Recognition of a mixed polar and nonpolar surface on a Rap1a protein

A surface that mixes charged groups with small nonpolar patches poses a double problem. A binder must cover the nonpolar parts closely, while compensating each polar group for the water it displaces. The largely helical site studied here, on a Rap1a immunity protein domain-containing protein from Nitrobacteraceae, was of this kind. All structures and binding outcomes below came from computation, and none was measured.

Target sequence: MSHTGGWCRRWLLVLALSSGPLLATAGWQVLQAESQKAKIVGLGATTCQRFSDDVKANPVLRRDYLAWAQGFMSGIILSRPPGVDEGLDLAPVTFDLVGQLHFLEDHCAQNAALDFSDAVEALYKRLRKEGRT

Starting design, a 72-residue minibinder: SERERRQREALAIIAEKVEEILEILKNADDDDDEGETRAAVADIADEIYYIAKDNELPSYIIEAVAKFILSL

Structure prediction before any mutation:
């Protein structure tokens, strides 16, 4: 009976040390997930207000923003699990590039405080819906 | 047919807007703000695109307008 107390304490310490790294690992994973949140760079990091002002004043910039959007959406597809969105058409005949550009402009006009990348995420969802019809 | 009538009316409106673009370009001075000229042309081109889409004009017309918009 008293022997199990000492031996149980040794195994409890081993389990505590084992579970300590597991808890620390779990806490590390949660902390890492929050601290490793990706930062958007380039034109996608601009605000919707700035995007709207830019393309209104200088239509040449429409192509730059659209190119950024296409690259970002291509990256979304590549980061999806296998088979998810794999065949998604990012330039369907029913929703061509100018239609997509107008979508981004309309979305940003209604959501000036968001980032342009947020509008591109909304466009991606719209394209997924288009592909299902 | 009603669809053909809508398409003819849409083409007439588009022709008027193309004339507006040509007049803007004709009257553009070399010393004028090219950004303002491009913006004015882009606004009219966007209107043409909406008219072509809304009235279901042939795809080659919509494609031509889209290429023009993206060339500005």
């Amino acid at each position: 009976m008293s022997h199990t107390g000492g031996w149980c304490r040794r195994w409890l310490l081993v389990l505590a040390l084992s579970s300590g790294p597991l808890l620390a690992t779990a806490g590390w994973q949660v902390l890492q997930a929050e601290s490793q949140k990706a930062k958007i760079v380039g034109l996608g990091a601009t605000t919707c207000q700035r995007f709207s002002d830019d393309v209104k004043a200088n239509p040449v910039l429409r192509r730059d923003y659209l190119a950024w959007a296409q690259g970002f959406m291509s990256g979304i597809i590549l980061s999806r699990p296998p088979g998810v969105d794999e065949g998604l058409d990012l330039a369907p005949v029913t929703f061509d590039l100018v239609g997509q550009l107008h979508f981004l402009e309309d979305h940003c006009a209604q959501n000036a405080a968001l980032d342009f990348s947020d509008a591109v995420e909304a466009l991606y969802k719209r394209l997924r819906k288009e592909g299902r019809t | 047919s009603e669809r053909e009538r809508r398409q003819r009316e849409a083409l007439a409106i588009i022709a008027e807007k193309v004339e507006e673009i040509l007049e803007i370009l004709k009257n553009a001075d070399d010393d004028d703000d090219e950004g303002e000229t491009r913006a004015a042309v882009a606004d009219i081109a966007d209107e043409i695109y909406y008219i072509a889409k809304d009235n279901e004009l042939p795809s080659y017309i919509i494609e031509a307008v889209a290429k023009f918009i993206l060339s500005l």

In the starting model, the binder's second helix laid R38, A39 and A42 against target P59, and placed D46, Y49 and Y50 around target H102. Its third helix covered target V98 with A66, I69 and L70, and offered backbone hydrogen bonds to target R63. Each round made one or more replacements in the best design so far and was judged against it.

Round 1 made the replacement D46N, and the variant was predicted to bind far more weakly. In the binder's second helix, D46 had formed a salt bridge with target R62 and a hydrogen bond with target H102, despite the like charge of target E105 nearby. The variant could not be placed reliably on the target. Asparagine has nearly the shape of aspartate, so the missing charge was the likely cause.

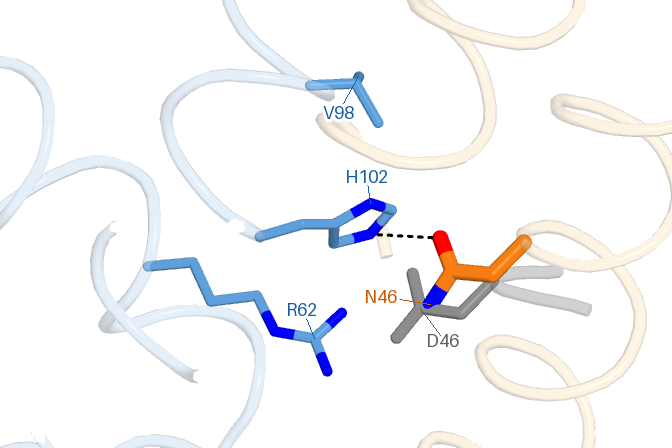
D46N beside target R62, V98 and H102, with the old side chain in gray, the new one in orange and target residues in blue. Only one of the repeated predictions is pictured each time, with dashes for its possible hydrogen bonds; the discussion ignores those that don't recur across predictions.

Round 2 combined Y49F and Y50S, and predicted binding was greatly diminished. Binder Y49 had lain against target D96, V98, G99 and H102, hydrogen bonding to D96 and the G99 backbone, while Y50 had hydrogen bonded to H102. One replacement removed a hydroxyl and the other a ring. No dependable complex emerged, and the loss could not be assigned to either alone.

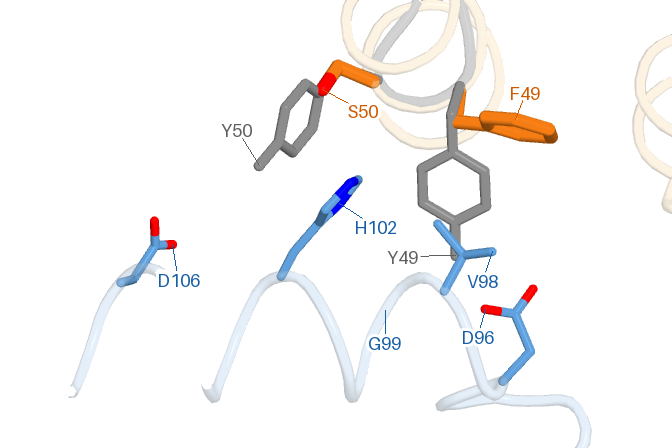
Y49F and Y50S, laid onto the earlier pose, near target D96, V98, G99 and H102.

With Y49T in place in round 3, computed binding was far weaker, and the binder had no well-defined position. Threonine retains a hydroxyl, but is probably too short to reach target D96 or to cover V98 and H102 as the tyrosine had.

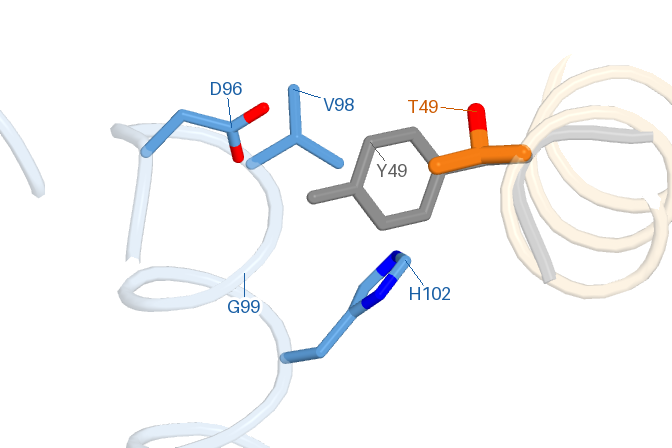
Y49T, laid onto the earlier pose, near target D96, V98, G99 and H102.

In round 4, A42S gave a binder predicted to be equivalent to the best design so far. The serine kept the alanine's contact with target P59 and added a hydrogen bond to target R62. That bond may only have repaid the cost of shedding water, and alanine was retained.

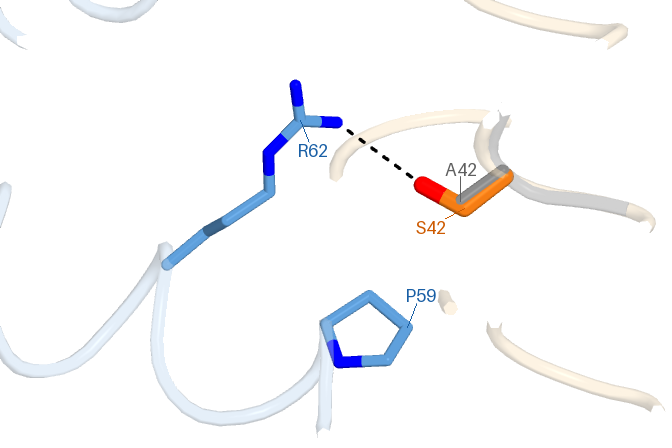
A42S with target P59 and R62, the old binder laid onto the new pose.

Introduced in round 5, S59Q boosted predicted binding. The serine, in the binder's third helix, had made no lasting contact, whereas the longer glutamine rested against V93 in a target loop. Its methylene groups plausibly extended the buried surface. This variant became the best design so far.

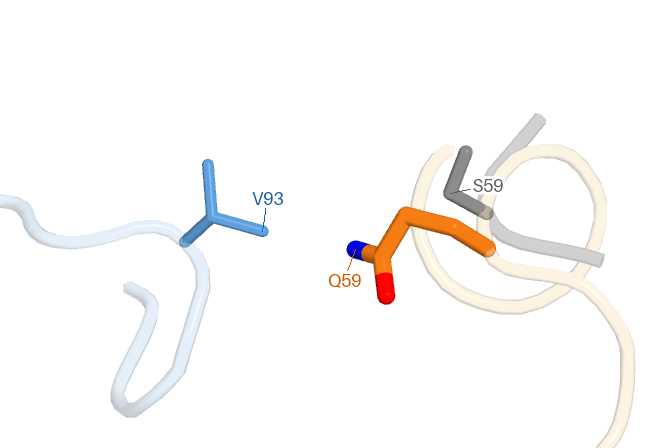
S59Q beside target V93.

The Y49P variant of round 6 was modelled as a far weaker binder, with no trustworthy placement. Proline offers neither the ring that had covered target V98 and H102 nor the hydroxyl for D96. Lacking a backbone NH, it may also have disturbed the second helix.

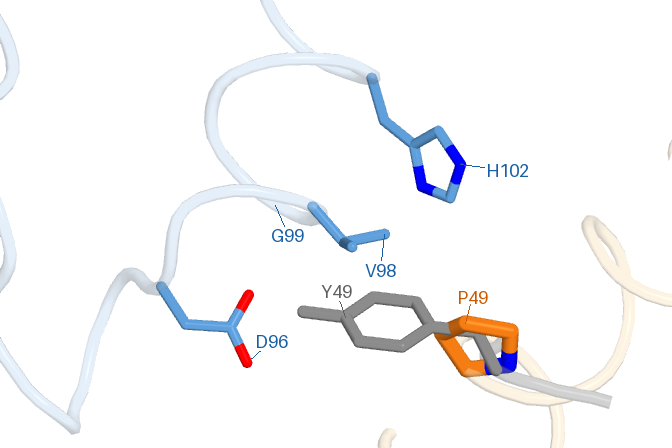
Y49P, laid onto the earlier pose, near target D96, V98, G99 and H102.

Round 7 tested L72D, and predicted binding was diminished. The binder's terminal leucine had only grazed target V60 and R63. Aspartate remained in slight contact with R63 but formed no salt bridge, and the backbone hydrogen bond from binder L70 to R63 disappeared. The leucine may have helped to seat the end of the chain.

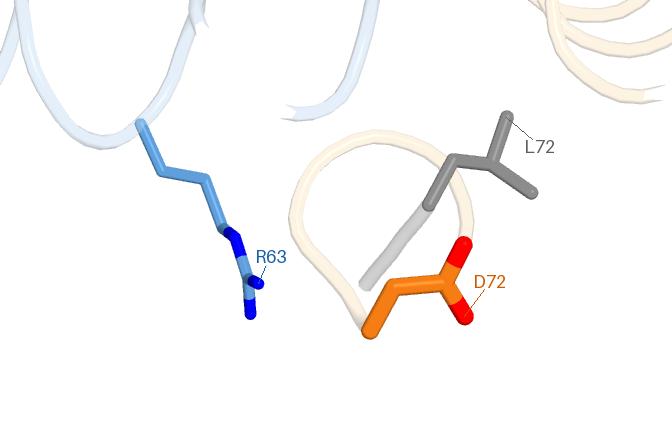
L72D near target R63, the old binder laid onto the new pose.

With S71P in round 8, binding was expected to be far weaker. By this stage binder S71 had only a glancing contact with target R63, too little to explain why the variant had no reliable pose. Proline probably distorted the end of the third helix, where the neighbouring L70 backbone met R63.

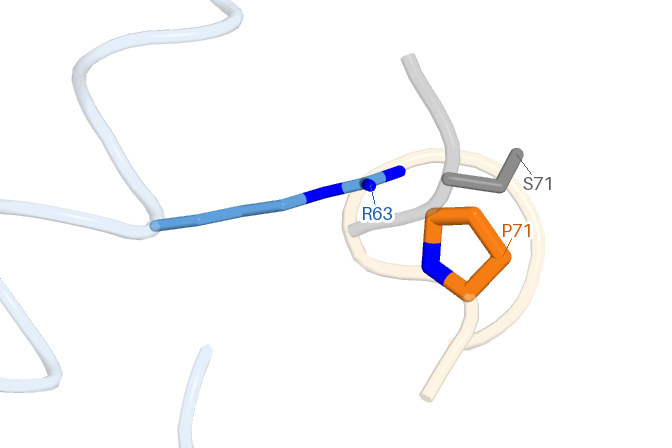
S71P near target R63.

In round 9, D46Y and Y49F together made a far poorer predicted binder, for which no convincing complex was found. The pair removed both the carboxylate facing target R62 and the hydroxyl facing target D96, and introduced a bulky ring near H102. Their separate effects remained unknown.

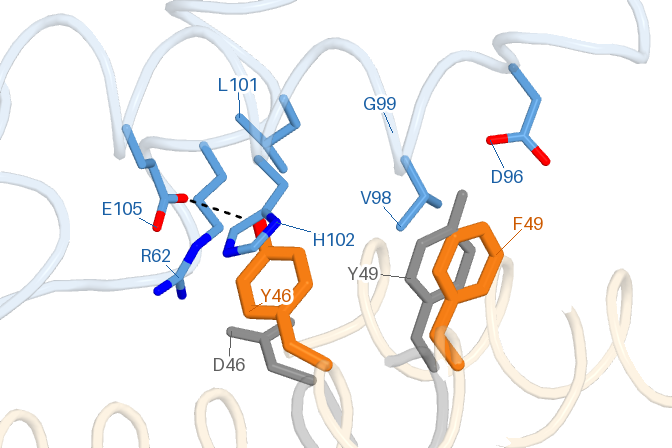
D46Y and Y49F among target R62, D96, V98, H102 and E105.

Swapped in during round 10, Y50Q and A66S improved computed binding. Binder Q50 only brushed target H102, against which the tyrosine had rested. In the third helix, S66 exchanged the alanine's contact with target V98 for a hydrogen bond to target D96. A hydroxyl suits that carboxylate, although neither replacement was tested alone. Both were carried forward.

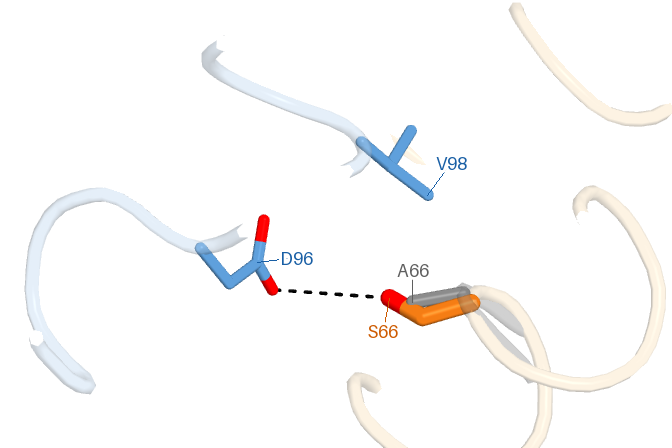
A66S beside target D96 and V98.

The round 11 variant, bearing I62K and L72P, appeared in the model to bind far more weakly. Binder I62 had skimmed target D96, and lysine made no steady contact despite its complementary charge. P72 lost the leucine's light contact with target V60, and the bond from the binder's L70 backbone to target R63 vanished, as with L72D. This suggested a disturbed terminus, but the lysine may have contributed too.

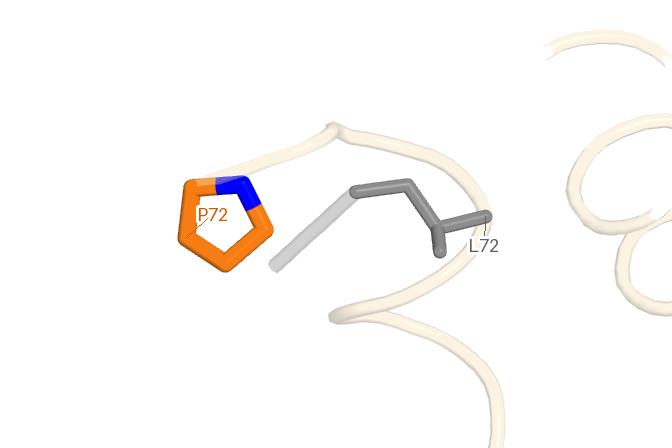
L72P, the old binder laid onto the new pose, with no target residue close enough to show.

Round 12 introduced T37I, and predicted binding was preserved. Neither residue at this second-helix position engaged the target steadily. Binder S66 gained contact with target V98 without evident benefit, and the replacement was not kept.

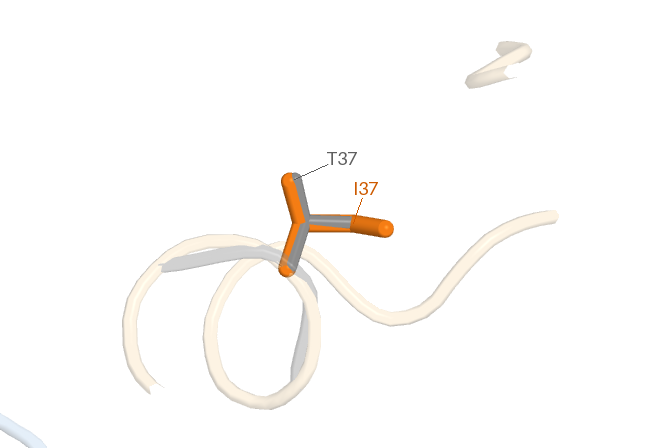
T37I, the old binder laid onto the new pose, with no target residue in range.

With Q50R in round 13, predicted binding was stronger than for the best design so far. Where glutamine had hardly reached target H102, arginine lay against it and formed a salt bridge with target D106. Binder S66 also gained contact with target V98. A long side chain ending in a positive charge seemed well matched to a ring with an acid beyond it, and R50 was carried forward.

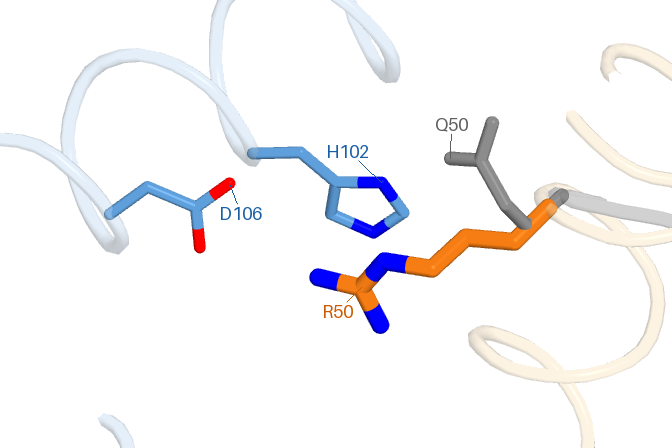
Q50R with target H102 and D106.

In round 14, E34P yielded a binder computed to be about as good as its parent. Neither residue held a contact with the target, and proline is often tolerated near the start of a helix, as here in the second. Glutamate was retained.

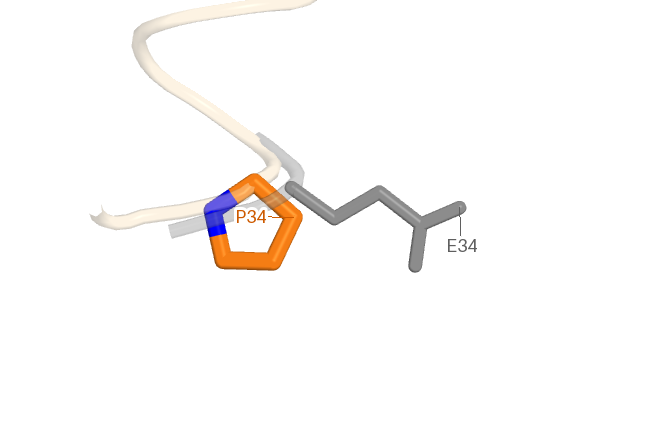
E34P, with no target residue close enough to show.

Swapped in again in round 15, Y49P severely impaired predicted binding and left no credible pose. The contacts gained since round 6 apparently could not compensate for losing the tyrosine's hold on target D96, V98, G99 and H102, or for a strained helix.

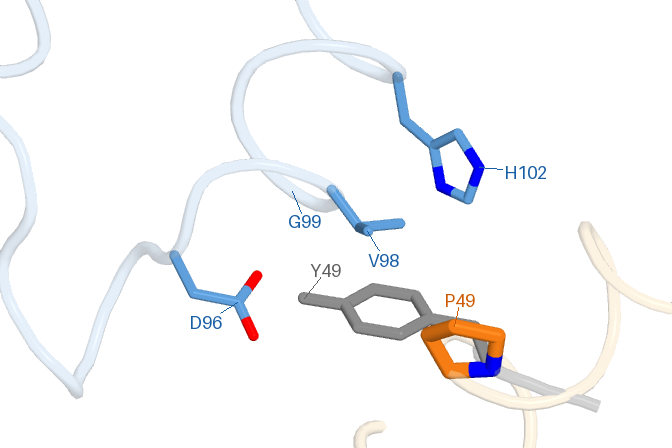
Y49P near target D96, V98, G99 and H102, laid onto the earlier pose.

The I69M variant of round 16 was modelled as a far weaker binder. Methionine still touched target V98, as isoleucine had, although binder S66 no longer did. So small a change in contacts did not explain the size of the loss. The more rigid, branched isoleucine may have fitted this spot better.

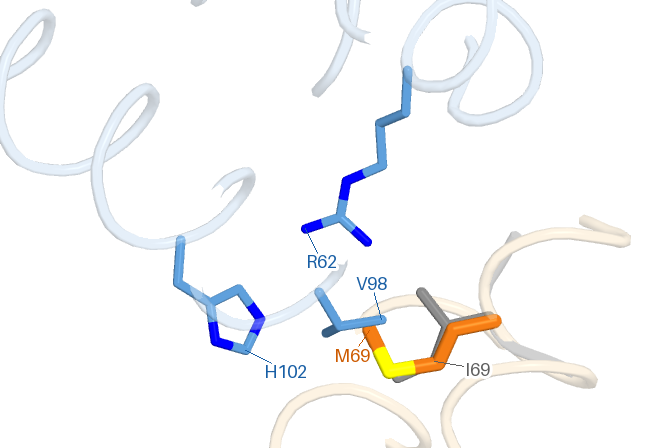
I69M near target R62, V98 and H102, the old binder laid onto the new pose.

Round 17 paired T37V with Y49H, and predicted binding fell sharply. Position 37 remained out of contact. Binder H49 kept a hydrogen bond to target D96 and lay against V98 and H102, but lost G99. Binder K53 gained a hydrogen bond to the target's V93 backbone, while R38 lost contact with target V60, R50 with D106, and S66 with V98. Since T37I had been neutral, the shorter histidine was the likelier cause, though it was not tested alone.

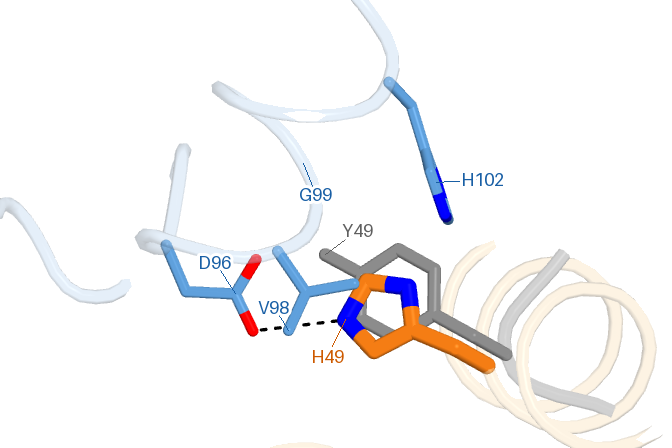
Y49H with target D96, V98, G99 and H102.

With D46V in round 18, expected binding was far weaker, and the binder could not be positioned with confidence. Valine can neither pair with target R62 nor hydrogen bond to target H102. Like D46N, it pointed to a need for negative charge here.

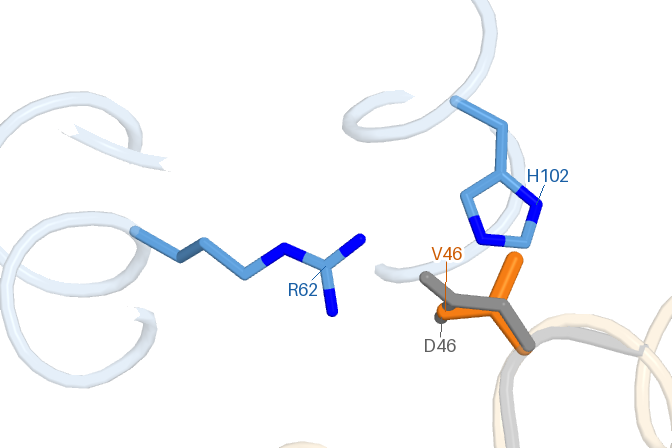
D46V, laid onto the earlier pose, near target R62 and H102.

The best design overall came from round 13 and carried Y50R, S59Q and A66S relative to the start. It was predicted to bind far better than the starting design, with a confidently modelled interface that also included a hydrogen bond from binder K53 to the target's T94 backbone.

Final design: SERERRQREALAIIAEKVEEILEILKNADDDDDEGETRAAVADIADEIYRIAKDNELPQYIIEAVSKFILSL

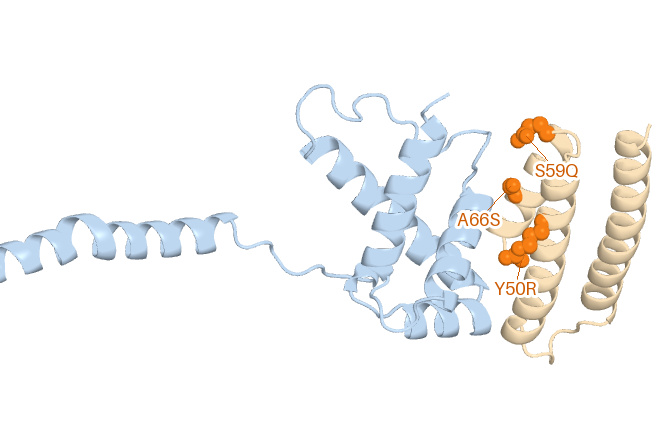
The whole final complex, with the target in pale blue, the binder in pale orange and side chains that differ from the start as orange spheres.

The predictions favored a binder anchored by aspartate at position 46, paired with target R62 and H102, and tyrosine at 49, spanning target D96, V98, G99 and H102. Around this centre they favored arginine at 50 for target H102 and D106, glutamine at 59 against target V93, and isoleucine at 69 on target V98. Serine at 66 supplied a hydroxyl for target D96, though its benefit was never isolated. A small residue at 42, either alanine or serine, suited target P59, and positions 34 and 37 tolerated the single replacements tried.

The predictions weighed against removing the charge at 46, replacing the tyrosine at 49, or putting methionine at 69. They also disfavored proline at 71 and giving up the leucine at 72, probably because the end of the third helix needed to hold the L70 backbone against target R63.